Scientist: The binder covers a mostly helical surface of bacterial 2-aminomuconate deaminase, with a loop along one side.

The target sequence is: MASDATSAAHNSARAPEPVGLYPHARRAGNLLFLSGVGPRQRGQQQVPGVELSDDGSIRSYDFESQCHAVFQNVRYILEEAGARWEDLVDVTVFLTNMQADFPTYNRLYAEYFQTNQPCRTTVEVNCLPTPIAIELKCIAVVAG

The starting minibinder, 64 residues long, is: EEVLVSFRYKDKNISIYVEKGKDKDVYYDGNKISLSWITDNLLVAFVYEDGKLKYAKSFRVERR

A model of the two together, with the target as the first chain:
């Protein structure tokens, strides 16, 4: 059993450094909560597939690259926490341009979740804390 | 036990052997290709150029 109560933080050396005071994931009992996961890459300031204007706004972006990057980061965090992709039970997806990106998002999502089907919620938001087009909030169930 | 993955990139065919269950980084013309096992049956090649992720390609292994 965990030696320090019912909650433990996990930080991956492969996923991008947090931009604030939070862990990549926190286990509470048999639930593993991931913090919001974006497409930023470890050790890099730039987000994959993004061109920014001088004022920091998004000029253009490659959604497919970002979507793959987010899934890669989710896998890294799960691995660090001792969980498998198949342990995911709930996924909330934040898109900044639902109409343009949903078909590509849904196709790529199906590629990654073919063997397991967590509950899914997809919503559109005006923006995210960094200049990104997609972010995920994930919950996994882990054994003992 | 190795899996061969092949795909077209920059007008060339790239072929990489990857041991099942083990992630691998390889370099092509100085650009990183990071092969990651998402599940036991899903391998994804993440292709970087100038340190930036440009492309990814998924490969199914032993589908049912």
């Amino acid at each position: 059993m965990a030696s320090d109560a019912t909650s433990a933080a996990h930080n991956s050396a492969r996923a991008p450094e947090p931009v604030g005071l939070y862990p990549h994931a926190r286990r509470a009992g048999n639930l593993l909560f991931l913090s919001g996961v974006g497409p930023r890459q470890r050790g890099q300031q730039q987000v994959p597939g993004v061109e920014l204007s001088d004022d920091g706004s998004i000029r253009s972006y490659d959604f497919e690259s970002q979507c793959h990057a987010v899934f890669q980061n989710v896998r890294y965090i799960l691995e660090e926490a001792g969980a498998r992709w198949e342990d995911l039970v709930d996924v909330t997806v934040f898109l900044t341009n639902m109409q343009a990106d949903f078909p590509t998002y849904n196709r790529l999502y199906a590629e990654y979740f073919q063997t397991n089907q967590p509950c899914r919620t997809t919503v559109e938001v005006n923006c995210l804390p960094t200049p990104i087009a997609i972010e995920l909030k994930c919950i996994a169930v882990v054994a003992g | 036990e190795e899996v061969l993955v092949s795909f077209r990139y920059k007008d060339k065919n790239i072929s990489i052997y990857v041991e099942k269950g083990k992630d691998k980084d390889v370099y092509y013309d100085g650009n990183k290709i990071s092969l990651s096992w998402i599940t036991d049956n899903l391998l994804v090649a993440f292709v970087y150029e100038d340190g930036k992720l440009k492309y990814a390609k998924s490969f199914r292994v032993e589908r049912r």

How do they meet?

Colleague: Mainly through the binder's strands. Its Ile38, Leu42 and Val44 gather around target Tyr112, while its Phe46 and Ala56 lie against target His68. All the structures and outcomes here are computed, and none is confirmed by experiment.

Scientist: The first variant has G51E and K52Q. The binder's Gly51 backbone hydrogen-bonds to target Gln44, and Lys52 to target Gln46. What happens?

Colleague: It ranks level with the start, which remains the parent sequence, the best design so far and the basis for new variants. Glu51 and Gln52 keep those bonds, so neither bond appears to need the original residue.

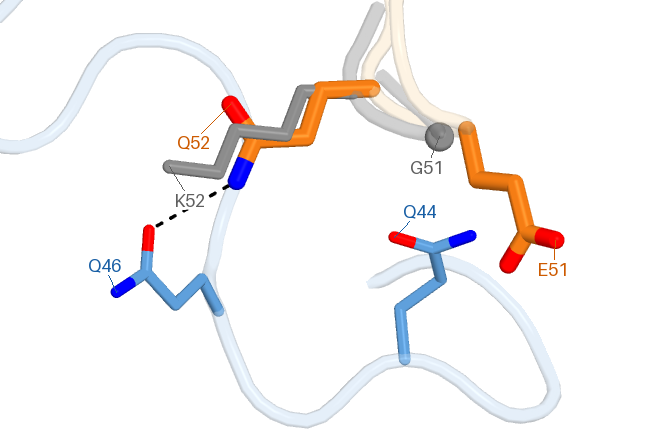
G51E and K52Q beside target Gln44 and Gln46, with old side chains gray, new ones orange and target residues blue. In every panel, a dashed line is a polar contact in that particular model; the text counts only contacts that most of the models share.

Scientist: What about Y48F with L53I? Tyr48 hydrogen-bonds to target Gln41 and Gln72, and Leu53 rests on target Pro48 and Ala69.

Colleague: That variant ranks worse, and its placement on the target is uncertain. Phenylalanine lacks the bonding hydroxyl, and isoleucine branches closer to the backbone than leucine. Either could be responsible.

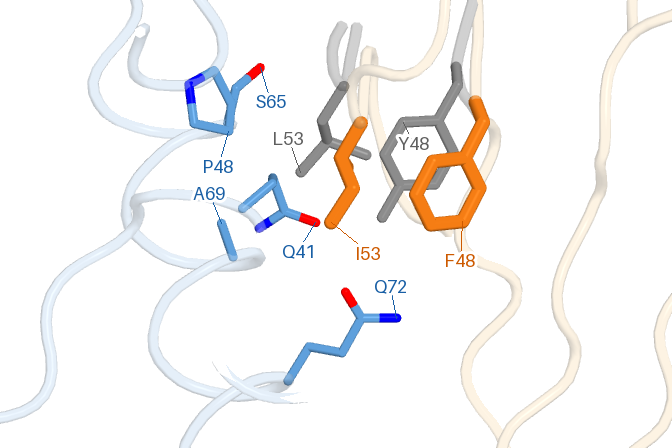
Y48F and L53I with target Gln41, Pro48, Ala69 and Gln72.

Scientist: And W37Q with V44I? Trp37 bonds through its backbone to target Arg75, and Val44 touches target Tyr112.

Colleague: It scores below the parent sequence, with no reliable binding geometry. Glutamine could make the same backbone bond, so the cause may be the missing ring or the extra bulk at position 44.

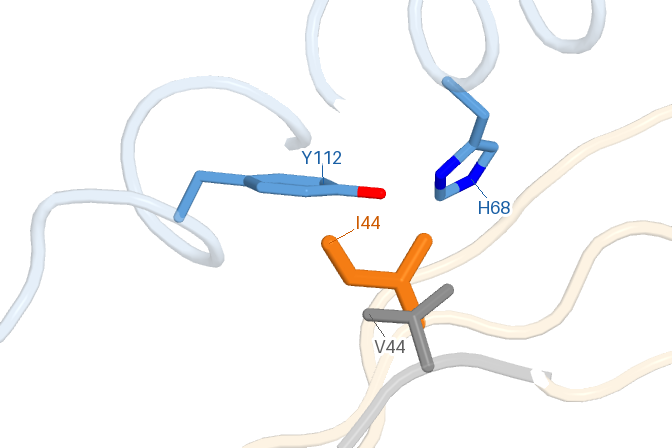
V44I laid onto the earlier design's pose, near target His68 and Tyr112.

Scientist: Binder Leu42 also leans on target Tyr112. What does L42W do?

Colleague: It is predicted to impair binding. The binder cannot be placed with confidence, perhaps because the broad indole does not fit where leucine sits.

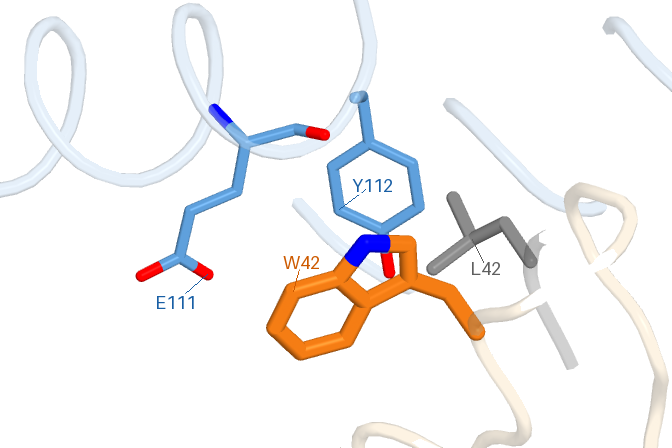
L42W beside target Glu111 and Tyr112.

Scientist: Next come I38F and R60L. Ile38 contacts target Arg75, Trp85 and Tyr112, while Arg60 hydrogen-bonds to the target's Gln114 and Glu111 backbone.

Colleague: This variant ranks better and becomes the parent sequence. Phe38 keeps those neighbours and adds a backbone bond to target Arg75, while Leu60 only grazes target Gln114. Binder Asn41 now bonds to that glutamine, though binder Thr39 loses its packing. A ring plausibly fills this aromatic patch more fully, but the credit belongs to the pair.

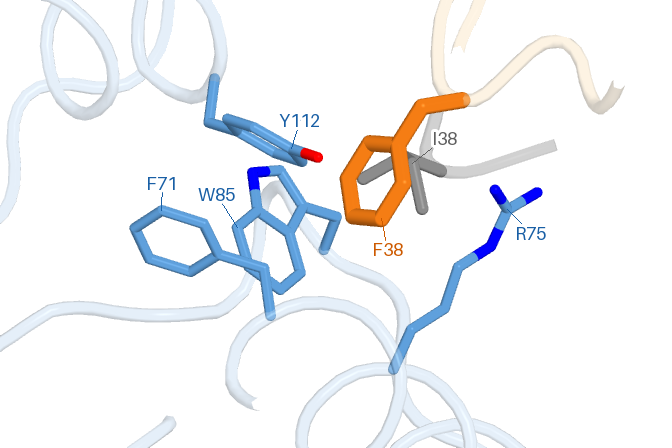
I38F among target Phe71, Arg75, Trp85 and Tyr112.

Scientist: What of F38I with L42R? Phe38 occupies that patch, and Leu42 now touches target Glu111 and Tyr112.

Colleague: The result is far inferior by the score. Ile38 still reaches the patch but loses the backbone bond, and Arg42 forms a salt bridge with target Glu111, while binder Ser58 loses its bond to that glutamate. Losing the ring may be costly, as may putting a charge among nonpolar contacts.

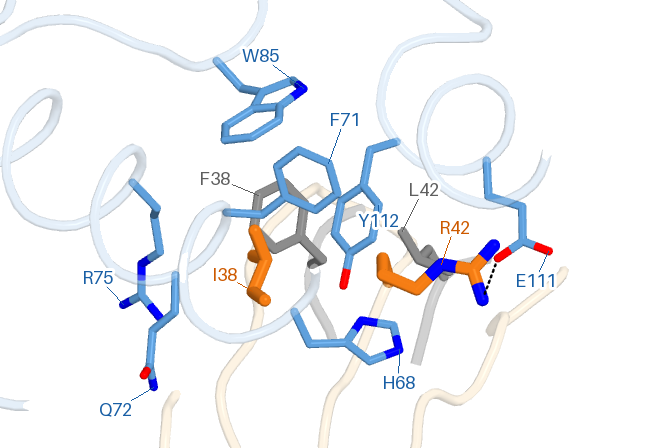
F38I and L42R with target Phe71, Arg75, Trp85, Glu111 and Tyr112.

Scientist: Take V44Y and S58H. In the parent sequence, Val44 sits against target His68, and Ser58 hydrogen-bonds to target Glu111.

Colleague: Together they rank worse. Tyr44 takes over the bond to that glutamate, His58 merely rests against it, and the binder shifts. The larger side chains may push the sheet out of position.

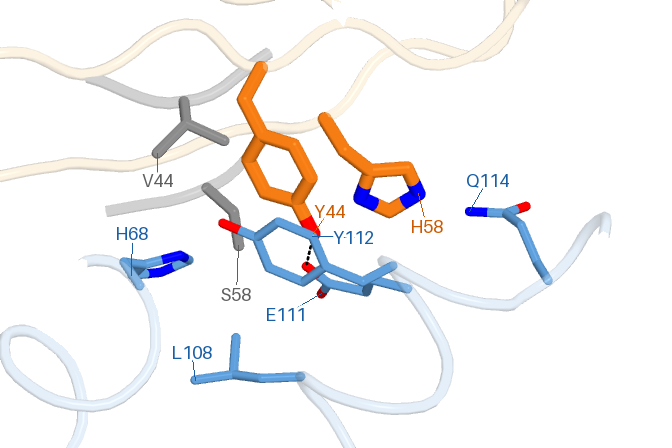
V44Y and S58H near target His68, Glu111 and Tyr112.

Scientist: How about A56L with R63L? Ala56 touches target His68 and bonds through its backbone to target Ser65, while Arg63 skims target Gln114.

Colleague: The score is essentially unchanged, so neither is kept. Leu56 adds packing against target Pro48, Ser65 and Ala69, and Leu63 makes no lasting contact. Binder Phe46 loses touch with target His68, which may offset the gain.

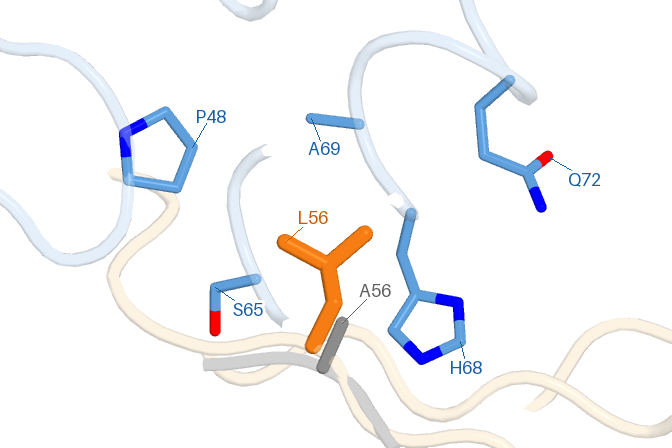
A56L among target Pro48, Ser65, His68 and Ala69.

Scientist: And A56R, replacing that same alanine beside target His68?

Colleague: It scores far below the parent sequence, and no dependable arrangement emerges. Since leucine seems tolerated, arginine's charge or length is the likely problem.

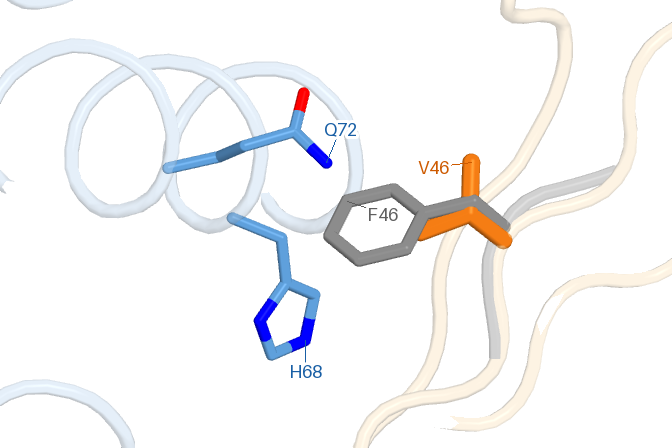
A56R near target Glu64, Ser65, His68 and Tyr112.

Scientist: Consider N41S and F46V. Asn41 hydrogen-bonds to target Gln114, and Phe46 lies across target His68 and Gln72.

Colleague: The pair is predicted to impair binding. Ser41 hardly reaches target Gln114, and Val46 only brushes target Gln72. Both replacements seem too short for the original contacts.

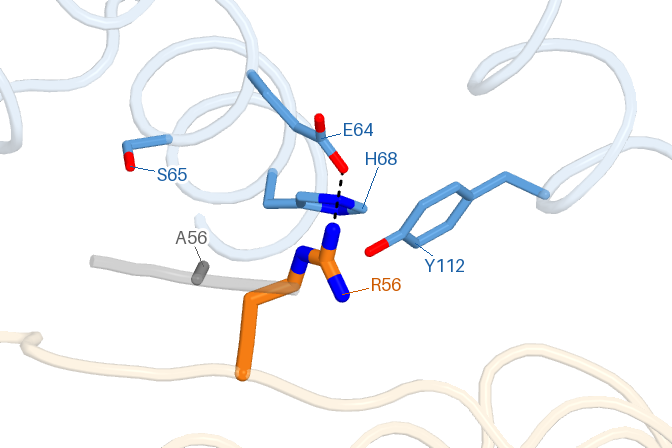
F46V beside target His68 and Gln72.

Scientist: What if V44Y comes with F46S? Both original residues contact target His68.

Colleague: That ranks far worse. Tyr44 touches the histidine and hydrogen-bonds to target Gln72, but Ser46 has no stable partner. A ring at position 44 apparently cannot stand in for one at 46.

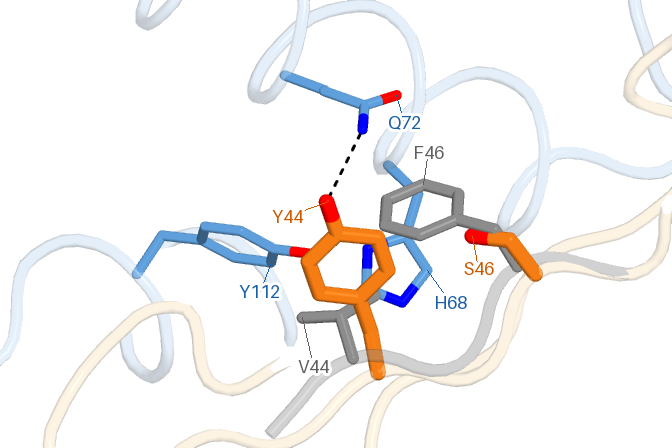
V44Y and F46S with target His68, Gln72 and Tyr112.

Scientist: Then what does F46T do alone, in place of the ring over target His68 and Gln72?

Colleague: It scores far below the parent sequence. Thr46 scarcely meets target Gln72, and binder Asn41 loses its bond to target Gln114. This isolates position 46. Threonine generally suits strands, so the loss probably reflects the broad, flat surface that phenylalanine lays on the helix.

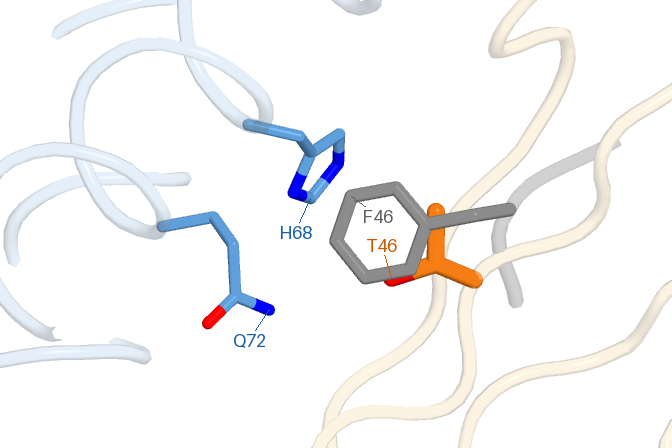
F46T beside target His68 and Gln72.

Scientist: Binder Leu43 has no persistent contact with the target. How does L43V fare?

Colleague: It is superior by the score and joins the parent sequence. Val43 makes no regular contact either, and binder Asp23 comes near the like-charged target Glu79, so the contacts do not explain the gain. Valine's preference for strands might steady the sheet.

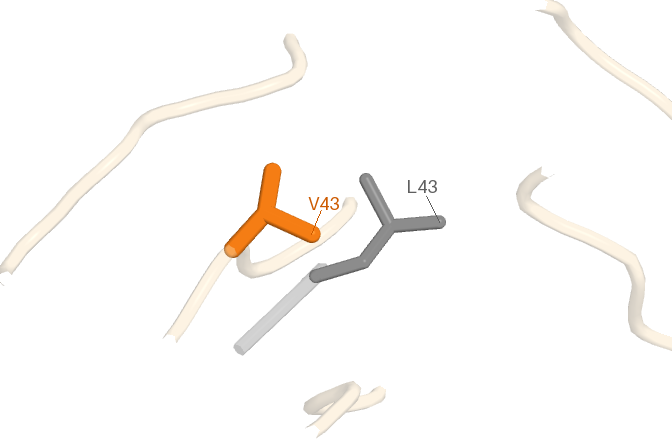
L43V, with no target residue close enough to draw.

Scientist: Now W37Y with L60H? Trp37 has its backbone bond to target Arg75, and Leu60 currently rests on target Glu111.

Colleague: This one ranks far worse. Tyr37 loses the bond, His60 has no consistent partner, and binder Tyr48 lets go of target Gln72. Both variants replacing Trp37 fare poorly, suggesting that it helps position its strand, but neither changes it alone.

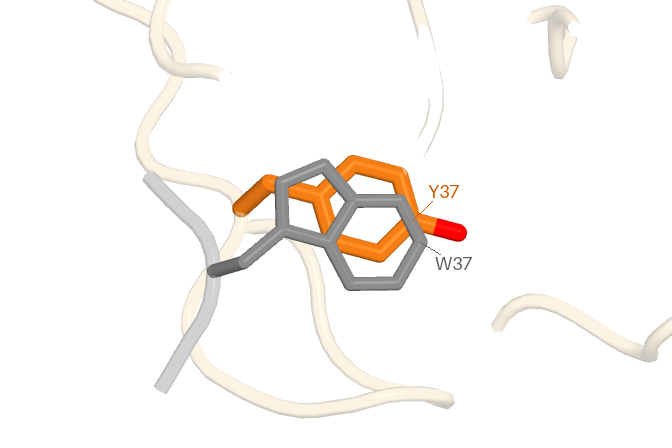
W37Y, with no target residue near enough to show.

Scientist: What about N41D? In this parent sequence, Asn41 only grazes target Thr115.

Colleague: Predicted binding stays about the same, and asparagine is retained. Asp41 lightly brushes target Gln114 and Thr115, so this loop position may be too peripheral for the charge to matter.

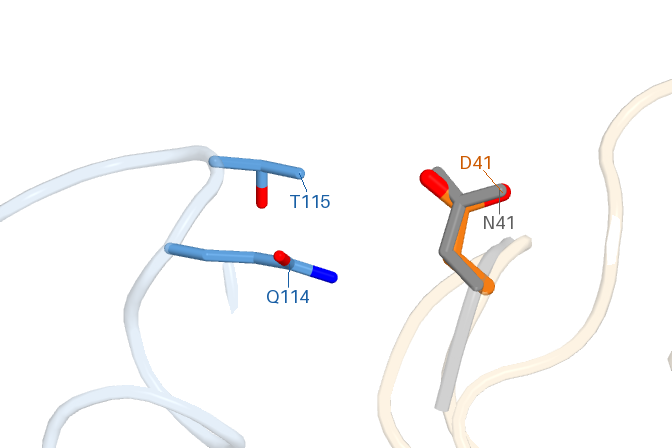
N41D near target Gln114 and Thr115.

Scientist: And D29E with K52V? Asp29 has no regular target partner, and Lys52 now just skims target Gln44.

Colleague: The variant is inferior by the score. Val52 settles against that glutamine, but binder Asp23 loses its salt bridge to target Arg75, and binder Tyr48 its bond to target Gln72. These losses may outweigh new backbone bonds from binder Ala56 and Ser58.

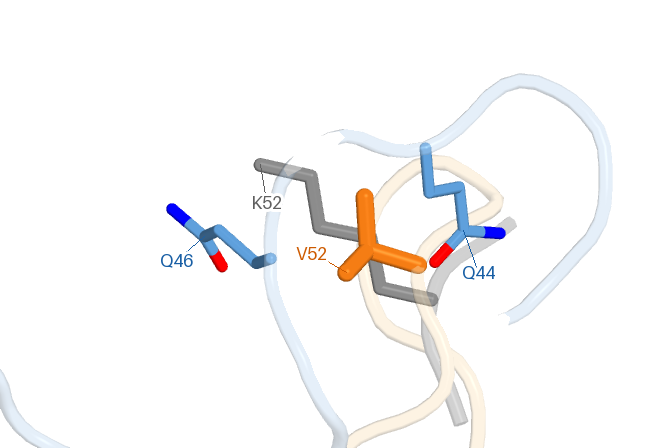
K52V beside target Gln44 and Gln46.

Scientist: How do K24T and S36M compare? Lys24 makes no lasting target contact, and Ser36 hardly reaches target Arg75.

Colleague: They score on a par with the parent sequence, which stays as it is. Met36 lies along target Gln72 and Arg75, while Thr24 remains uninvolved. Added contact need not bring a better ranking.

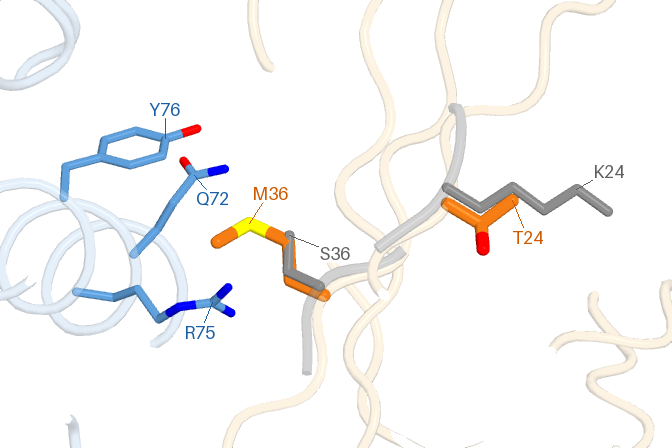
S36M and K24T, with target Gln72, Arg75 and Tyr76.

Scientist: Suppose S36M, replacing that same serine, comes with G21N. Gly21 is in a loop with no stable target contact.

Colleague: That combination is predicted to improve binding, and both are carried forward. Met36 now reaches target Tyr76 as well as Gln72 and Arg75, and binder Lys54 gains a backbone bond to target Ser65. Asn21 finds no steady partner. Flexible methionine may cover the helix better than serine, but given the previous variant, it cannot take sole credit.

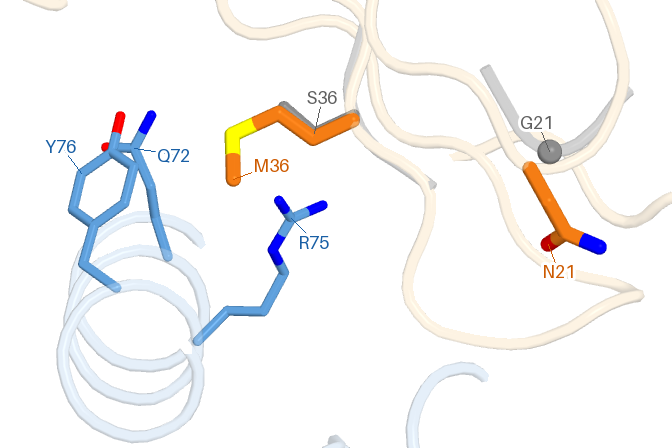
S36M and G21N, with target Gln72, Arg75 and Tyr76.

Scientist: What follows from M36S with K52V? Met36 covers that stretch of helix, and Lys52 brushes target Gln44.

Colleague: It ranks worse. Ser36 keeps only a glancing contact with target Arg75, Val52 rests on target Gln44, and the bond from binder Lys54 disappears. Lost methionine packing is a plausible cause, though K52V also appears in an earlier inferior variant.

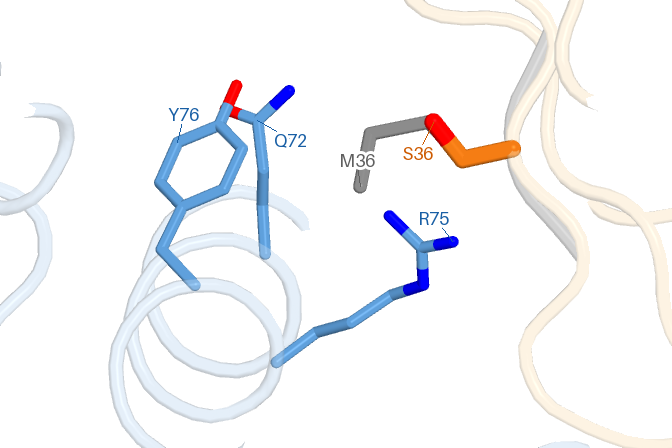
M36S beside target Gln72, Arg75 and Tyr76.

Scientist: Which design is best overall?

Colleague: The one carrying G21N, S36M, I38F, L43V and R60L. It ranks far better than the start, and its predicted interface is confident.

Its sequence is: EEVLVSFRYKDKNISIYVEKNKDKDVYYDGNKISLMWFTDNLVVAFVYEDGKLKYAKSFLVERR

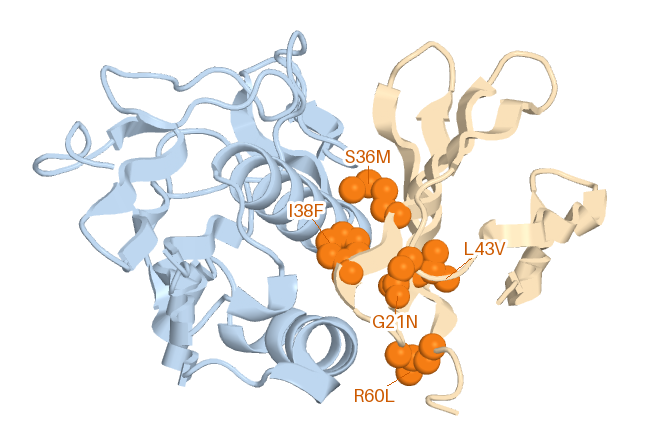
The final complex, with the target pale blue, the binder pale orange and side chains that differ from the start as orange spheres.

Scientist: So what does this target want from a binder?

Colleague: The predictions favor a sheet that lays nonpolar side chains along the target's helices. The clearest case is binder Phe46 over target His68 and Gln72. They also favor Phe38 among target Phe71, Trp85 and Tyr112, and Met36 beside target Tyr76, although both rest on paired substitutions. Around these, modest aliphatic residues suit binder positions 42, 44, 53 and 56, with valine at 43 off the contact surface.

Polar links complete the modelled interface: binder Asp23 and the Trp37 backbone to target Arg75, binder Tyr48 to target Gln72, and binder Ser58 to target Glu111.

The predictions disfavor small residues at binder position 46, arginine at 56 and tryptophan at 42. With less certainty, they also argue against arginine at 42, tyrosine at 44, valine at 52 and replacing Trp37.